User: Here are the target, a SPOUT methyltransferase from Peptostreptococcaceae, and a starting nanobody.

Target: MNITIYQKRINNELFKPLKTEYINRIKKYCNINIQNEIFSIQNKQYFIRISKKANTISSTDFADKISSILTSGYSNIVFLTGDIISSHDDFEISVTKLKTSYEMEIIMLLEQIYRAFKINNNEVYHK

Nanobody: QVQLVESGGGSVQAGGSLRLSCAASGRTDSIYFTAWFRQAPGKERENVAVINWSGTRTYYAESVKGRFTISRDNAKNTVYLQMNSLKPEDTAVYYCAAAVSRLIINAEPKEFDYWGQGTQVTVSS

Computed backbone of the complex, before any changes:
Amino acid sequence: MNITIYQKRINNELFKPLKTEYINRIKKYCNINIQNEIFSIQNKQYFIRISKKANTISSTDFADKISSILTSGYSNIVFLTGDIISSHDDFEISVTKLKTSYEMEIIMLLEQIYRAFKINNNEVYHK
Amino acid sequence: QVQLVESGGGSVQAGGSLRLSCAASGRTDSIYFTAWFRQAPGKERENVAVINWSGTRTYYAESVKGRFTISRDNAKNTVYLQMNSLKPEDTAVYYCAAAVSRLIINAEPKEFDYWGQGTQVTVSS
């Protein structure tokens, strides 16, 4: 399974070491990358939009959602952040209703992805 | 093999309106997005608006929000740009572009695969 997070180009990457840390943790469970340009991997893709206007969900519901996508035959989960334009979205969530910086929202998304894999593998998440 | 033909450009006084058209032909079944770009003399080509194939998702550059509207006529395979409350700063060559990608990330010219020849819009004060 592949997870791709599309983000807009960021001129001041204050959170790059933290993004790298979470990516390395998640790599135990799947192929994951953050992209600011399109790379053509054309297997069946499931598009999840991250927006402040969407409903929040619990970490357990998010973990269940990831599992259900896999059992539905998708090989790619694509997270769309910011104002990135897609031809369609399959699902839409908010990681927080609070106003945050763009980079912090991406970090929160990465943490929730890692937590979802810990939950789905019956592992205890600390920090 | 997609051809894009713009029309509707011209000269107008400030505060006026113009409607640009972009007719697509050829193998359009692979197109996910159509967009309008513009290029003023001495400036880089910039995105003005983007619309998806079904017409359900649109994006506008901040400088044109509330004044310009992108729309699609599915029966005619044509995308429109309605330009209202025109300003001299809107003077540029306007280009229609199309993308085969399912995503537009930065709305940069390199994300678009097909281009029209351009149509001149001139707004006088």

Where do they meet?

Model: The site combines target strand residues, including Tyr6, Phe47 and Leu80, with loops around Arg9, Asn36 to Ile38, and Asp83 to Asp89. The nanobody's CDR3 reaches across it, while CDR1 and CDR2 lie against the last of those loops. Numbering is sequential along each chain, not an antibody scheme. All structures and binding effects here are computed, not measured.

User: Taking the starting nanobody as the reference, what does N52L do?

Model: This variant is predicted to bind more tightly and becomes the reference. In CDR2, Asn52 only grazes the target's Ser87, whereas Leu52 packs against it. A nonpolar side chain may be easier to bury here than an amide with no target hydrogen bond.

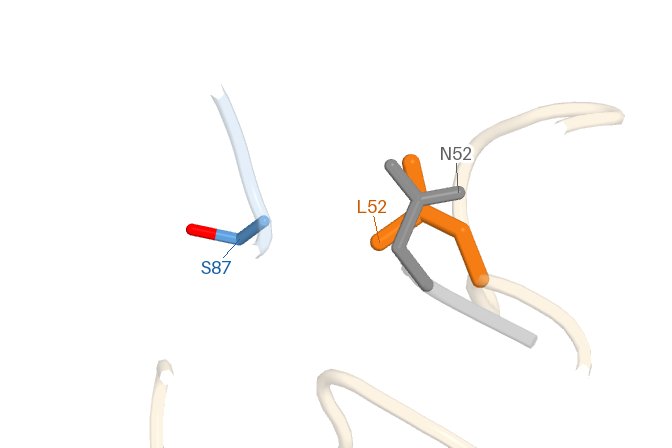
N52L beside target Ser87, with the old side chain gray, the new one orange and target residues blue. Throughout, dashed lines are the polar contacts of just the one model drawn; the description keeps to bonds found in a majority of the models.

User: What about Y59P with L103Y?

Model: The pair is predicted to bind far more weakly, with no reliable pose. In the reference, CDR2's Tyr59 rests on target Ile85, and CDR3's Leu103 on target Tyr6, Phe47, Leu80 and Ser86. Proline could distort the backbone and tyrosine could crowd that mostly hydrophobic patch, but their effects cannot be separated.

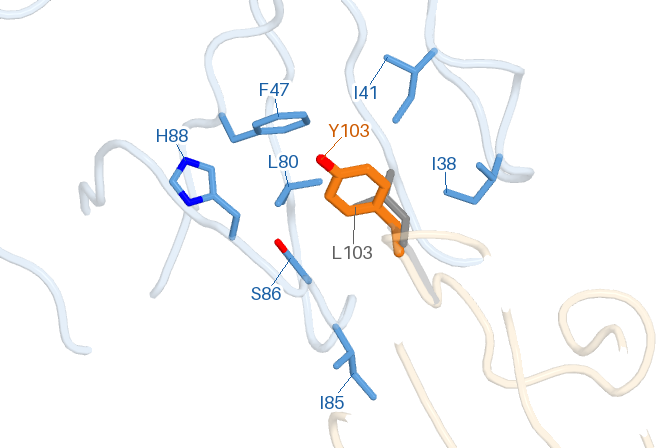
L103Y among target Ile38, Phe47, Leu80 and Ser86.

User: And Y32G, in CDR1?

Model: Predicted binding is much weaker. Tyr32 lies against the target's Ser87, and glycine keeps no stable contact. Losing the ring probably removes packing and loosens CDR1.

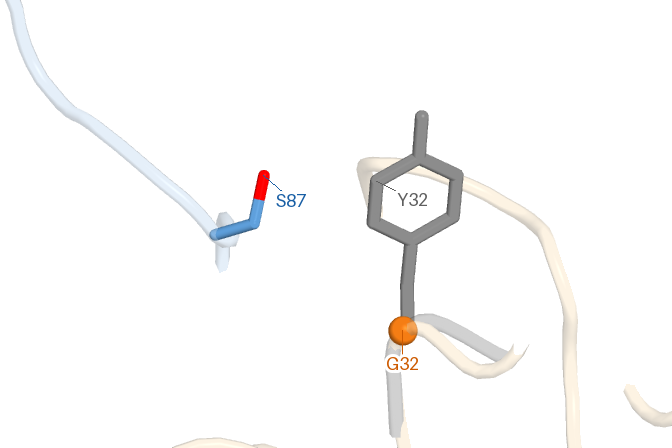
Y32G next to target Ser87.

User: How does I105F fare?

Model: It is predicted to bind more weakly. Either side chain at this CDR3 position touches target Tyr6, Asn36, Glu37, Ile38 and Ile84. With phenylalanine, however, nanobody Asn106 loses its hydrogen bonds to the backbone of target Arg9 and Asn36, and nanobody Val50 leaves target Ile85. The ring seems to fit at its neighbors' expense.

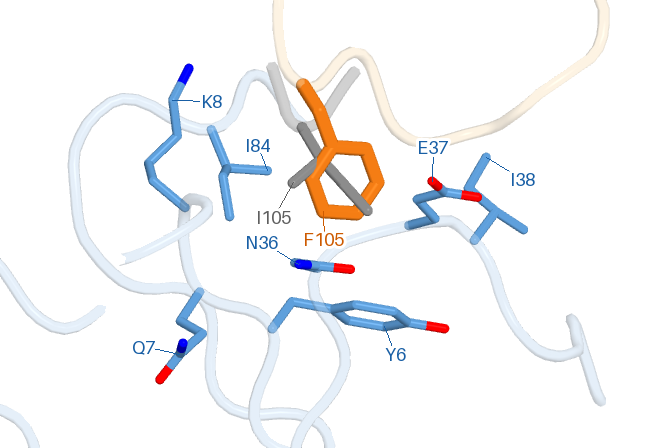
I105F with target Tyr6, Asn36, Glu37, Ile38 and Ile84.

User: What happens with R102N?

Model: The variant is predicted to bind more tightly, so the reference now carries N52L and R102N. Asn102 keeps the arginine's backbone-to-backbone hydrogen bond with target Ser87 and also packs on target Phe47. Nanobody Arg57 gains a hydrogen bond to the backbone of target Ser86. A short, neutral side chain may let CDR3 settle closer.

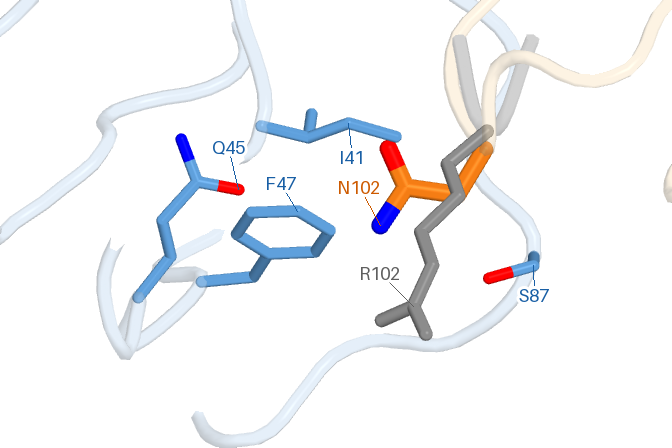
R102N near target Gln45, Phe47 and Ser87.

User: And L103V together with A107N?

Model: Tighter binding is predicted, and both swaps join the reference. Val103 keeps leucine's contacts with target Tyr6, Phe47 and Leu80 but gives up Ile38 and Ser86. Also in CDR3, Ala107 has no lasting contact, while Asn107 brushes target Lys8 and Ile85. The contacts offer no clear explanation, and neither swap can take the credit alone.

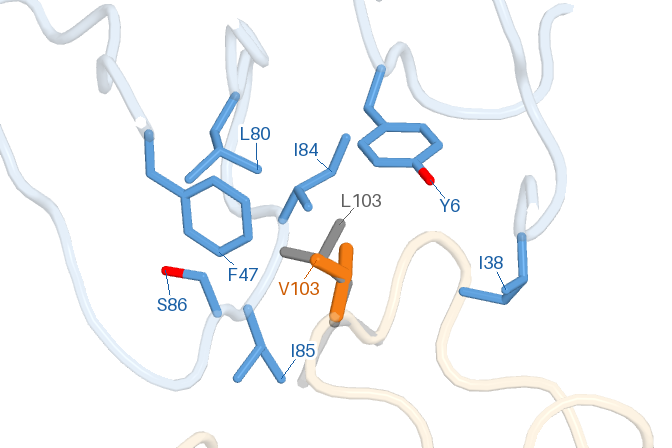
L103V among target Tyr6, Ile38, Phe47, Leu80 and Ser86.

User: What does F33W do in CDR1?

Model: It is predicted to bind far more weakly. Tryptophan covers target Ile85, Ser86 and Ser87 just as phenylalanine does, but nanobody Val50 and Ile104 both lose their packing on Ile85. The larger ring probably disturbs the cluster around that residue.

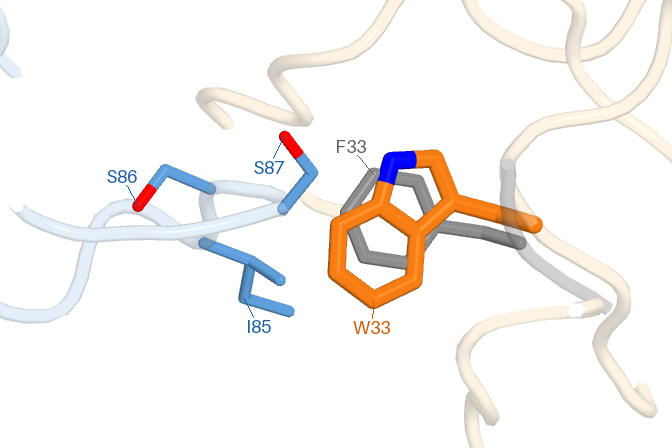
F33W against target Ile85, Ser86 and Ser87.

User: How about N102D with N106G?

Model: This variant is expected to bind much more weakly, and its placement is uncertain. In the reference, Asn102 contacts target Phe47 and Ser87, while Asn106 packs on target Arg9 and hydrogen bonds to the backbone of Arg9 and Asn36. Aspartate would put a charge beside an aromatic ring, and glycine removes the bonding side chain. Either or both could be responsible.

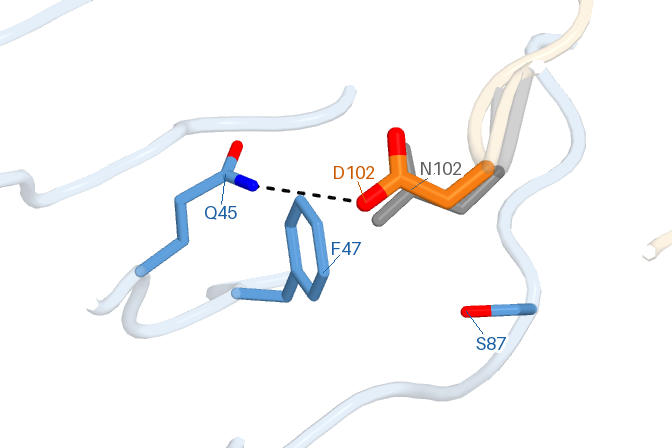
N102D near target Gln45, Phe47 and Ser87.

User: Does K110R change anything?

Model: Predicted binding is about the same, so lysine stays. Both residues form a salt bridge from CDR3 to target Glu37, and both sit near the like charge of target Arg9. The swap seems to preserve that balance of attraction and repulsion.

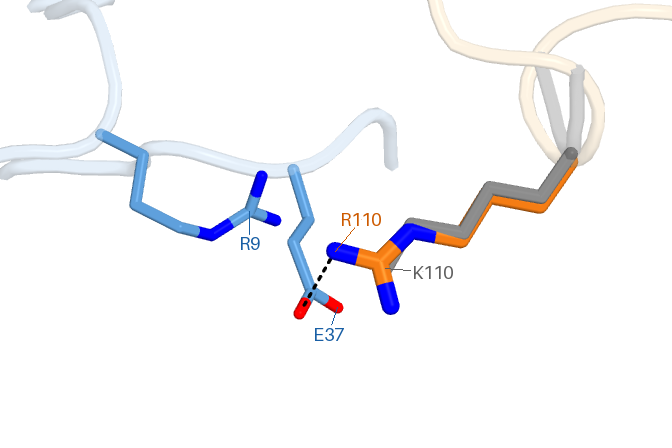
K110R with target Arg9 and Glu37.

User: And N106Q on its own?

Model: It is predicted to bind about as tightly as the reference, which keeps Asn106. Glutamine still bonds to the backbone of target Asn36 and packs on Arg9, but trades the Arg9 hydrogen bond for packing on Lys8. Nanobody Val103 shifts from target Leu80 to Ser86, and nanobody Glu111 meets target Ile38. These exchanges appear to cancel.

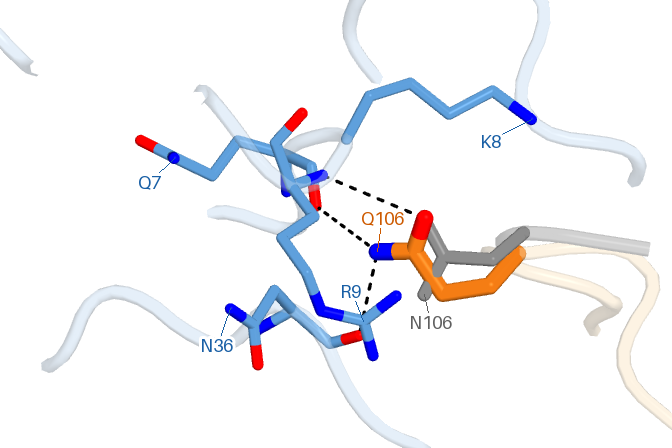
N106Q beside target Lys8, Arg9 and Asn36.

User: What about L52V?

Model: Little change in binding is predicted, and Leu52 remains. Valine only skims target Ser86 and Ser87, with the same shifts at nanobody Val103 and Glu111 as for N106Q. Close packing on Ser87 therefore may not be the whole story: a modest nonpolar side chain could be enough.

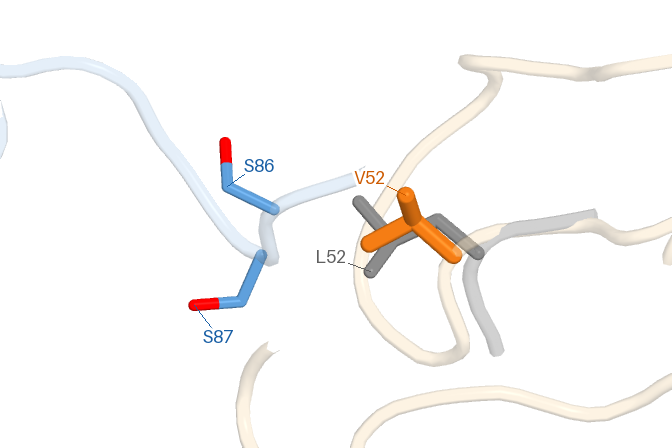
L52V near target Ser86 and Ser87.

User: What is the result of I104M, in CDR3?

Model: The variant is predicted to bind much more weakly. Like isoleucine, methionine packs on target Ile85 and shares a backbone hydrogen bond with it. But although nanobody Glu111 gains target Ile38, nanobody Phe33, Val50 and Arg57 lose contacts with target Ser87, Ile85 and the Ser86 backbone, respectively. Isoleucine's stiffer, branched shape may hold this region together.

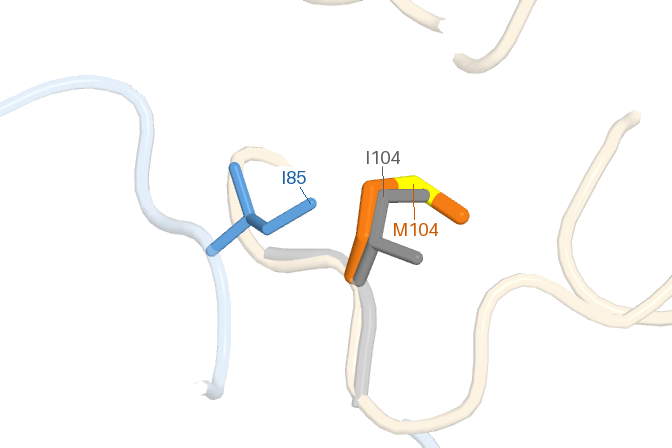
I104M against target Ile85.

User: And V103I with I104L?

Model: Together they are predicted to bind more weakly. Ile103 adds target Ile38 to valine's contacts, and Leu104 keeps both the packing and the backbone bond with target Ile85. The contacts do not explain the loss, and it cannot be assigned to either swap.

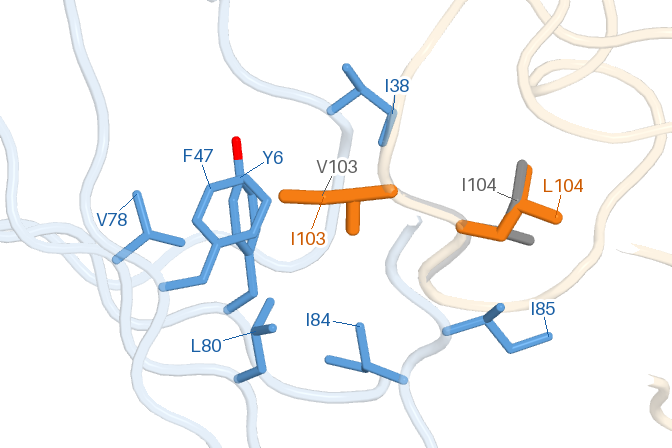
V103I and I104L with target Tyr6, Ile38, Phe47, Leu80 and Ile85.

User: How does F33Y compare?

Model: Far weaker binding is predicted. Tyrosine still packs on target Ile85 and Ser86 and gains hydrogen bonds to the backbone of Ser86 and Ser87, but it no longer packs on Ser87. Taken with tryptophan, this suggests a space fitted to phenylalanine, where new bonds do not repay added bulk.

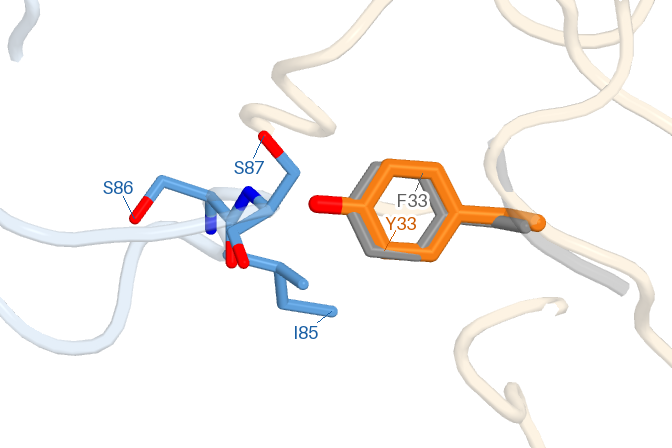
F33Y against target Ile85, Ser86 and Ser87.

User: What does I104W do?

Model: It is predicted to bind far more weakly, and no dependable pose emerges. Tryptophan may be too large for the place where Ile104 packs and pairs its backbone with target Ile85. With methionine's result, that points to shape mattering beyond hydrophobicity.

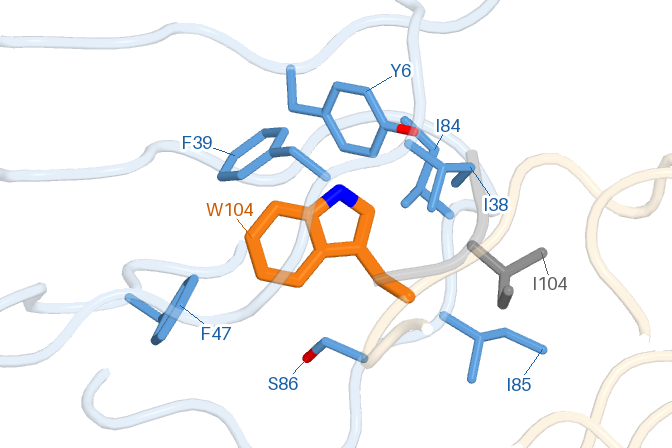
I104W amid target Tyr6, Ile38, Phe47, Ile84 and Ile85.

User: And L52G?

Model: This swap is expected to bind much more weakly. Leucine's packing on target Ser87 disappears, and a new contact between nanobody Arg57 and target His88 does not compensate. Since valine is tolerated, the trouble may be an empty space or a more flexible CDR2.

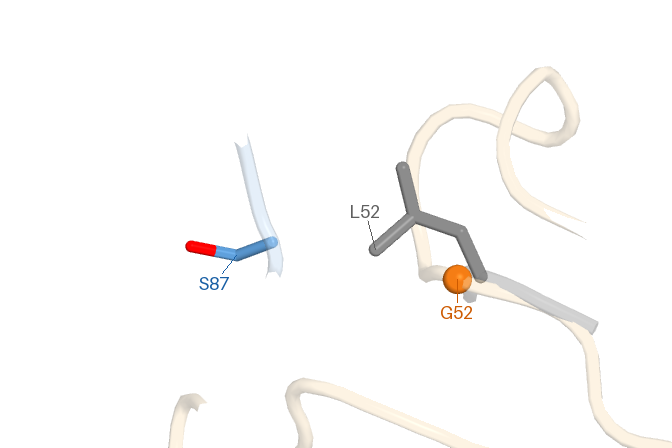
L52G next to target Ser87.

User: What about L52I with V103F?

Model: The prediction is far weaker binding. Ile52 only lightly touches target Ser86 and Ser87, where leucine packs on Ser87. Phe103 adds target Ile38, Ile84 and Ser86 to valine's contacts, and nanobody Asn102 gains a backbone hydrogen bond to Ser87. Yet nanobody Ile104 loses its packing on target Ile85, and Arg57 its bond to the Ser86 backbone. Crowding by the ring is plausible, though the swaps are not tested separately.

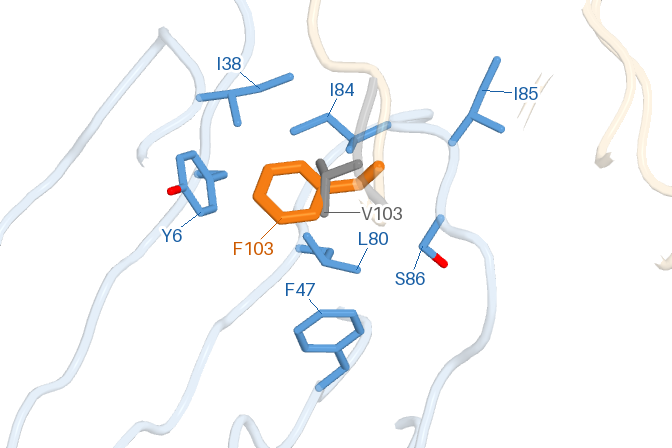
V103F among target Tyr6, Ile38, Phe47, Leu80, Ile84 and Ser86.

User: Which design comes out best overall?

Model: The one carrying N52L, R102N, L103V and A107N. It is predicted to bind far more tightly than the starting nanobody, with a confidently modelled interface.

Final sequence: QVQLVESGGGSVQAGGSLRLSCAASGRTDSIYFTAWFRQAPGKERENVAVILWSGTRTYYAESVKGRFTISRDNAKNTVYLQMNSLKPEDTAVYYCAAAVSNVIINNEPKEFDYWGQGTQVTVSS

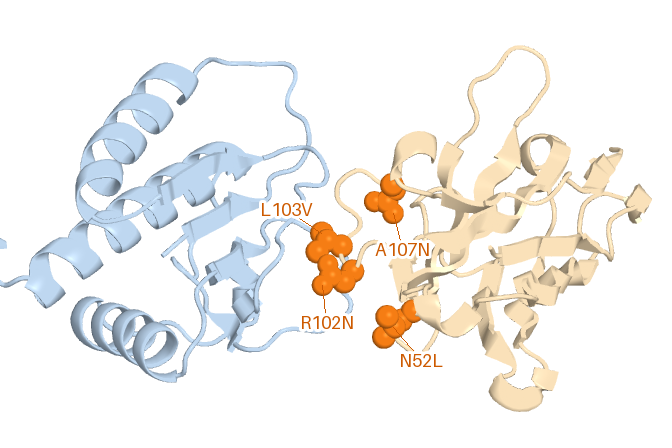
The final complex, with the target pale blue, the nanobody pale orange and the side chains changed from the start as orange spheres.

User: So what does this target want from a binder?

Model: The predictions favor a close fit around target Ile85 to Ser87. On the nanobody, that means keeping Tyr32, Phe33 and Ile104, with leucine or valine at 52. Val50 and Tyr59 complete the packing on Ile85, and the backbones of 102 and 104 pair with the same target loop.

Elsewhere in CDR3, they favor asparagine over arginine at 102, a compact aliphatic residue at 103 facing target Tyr6, Phe47 and Leu80, and isoleucine over phenylalanine at 105. Val103 and Asn107 are supported only as a pair. Either amide serves at 106, bonding to the backbone of target Asn36, and lysine or arginine at 110 pairs with target Glu37. Salt bridges from nanobody Arg57 to target Asp89 and from nanobody Glu108 to target Arg9 persist, but their value is untested.

They disfavor glycine at 32 or 52, larger rings at 33, and methionine or tryptophan at 104. Both variants with an aromatic at 103 also fare poorly, though each carries another swap. At this site, added bulk can keep or extend a residue's own contacts while costing its neighbors theirs.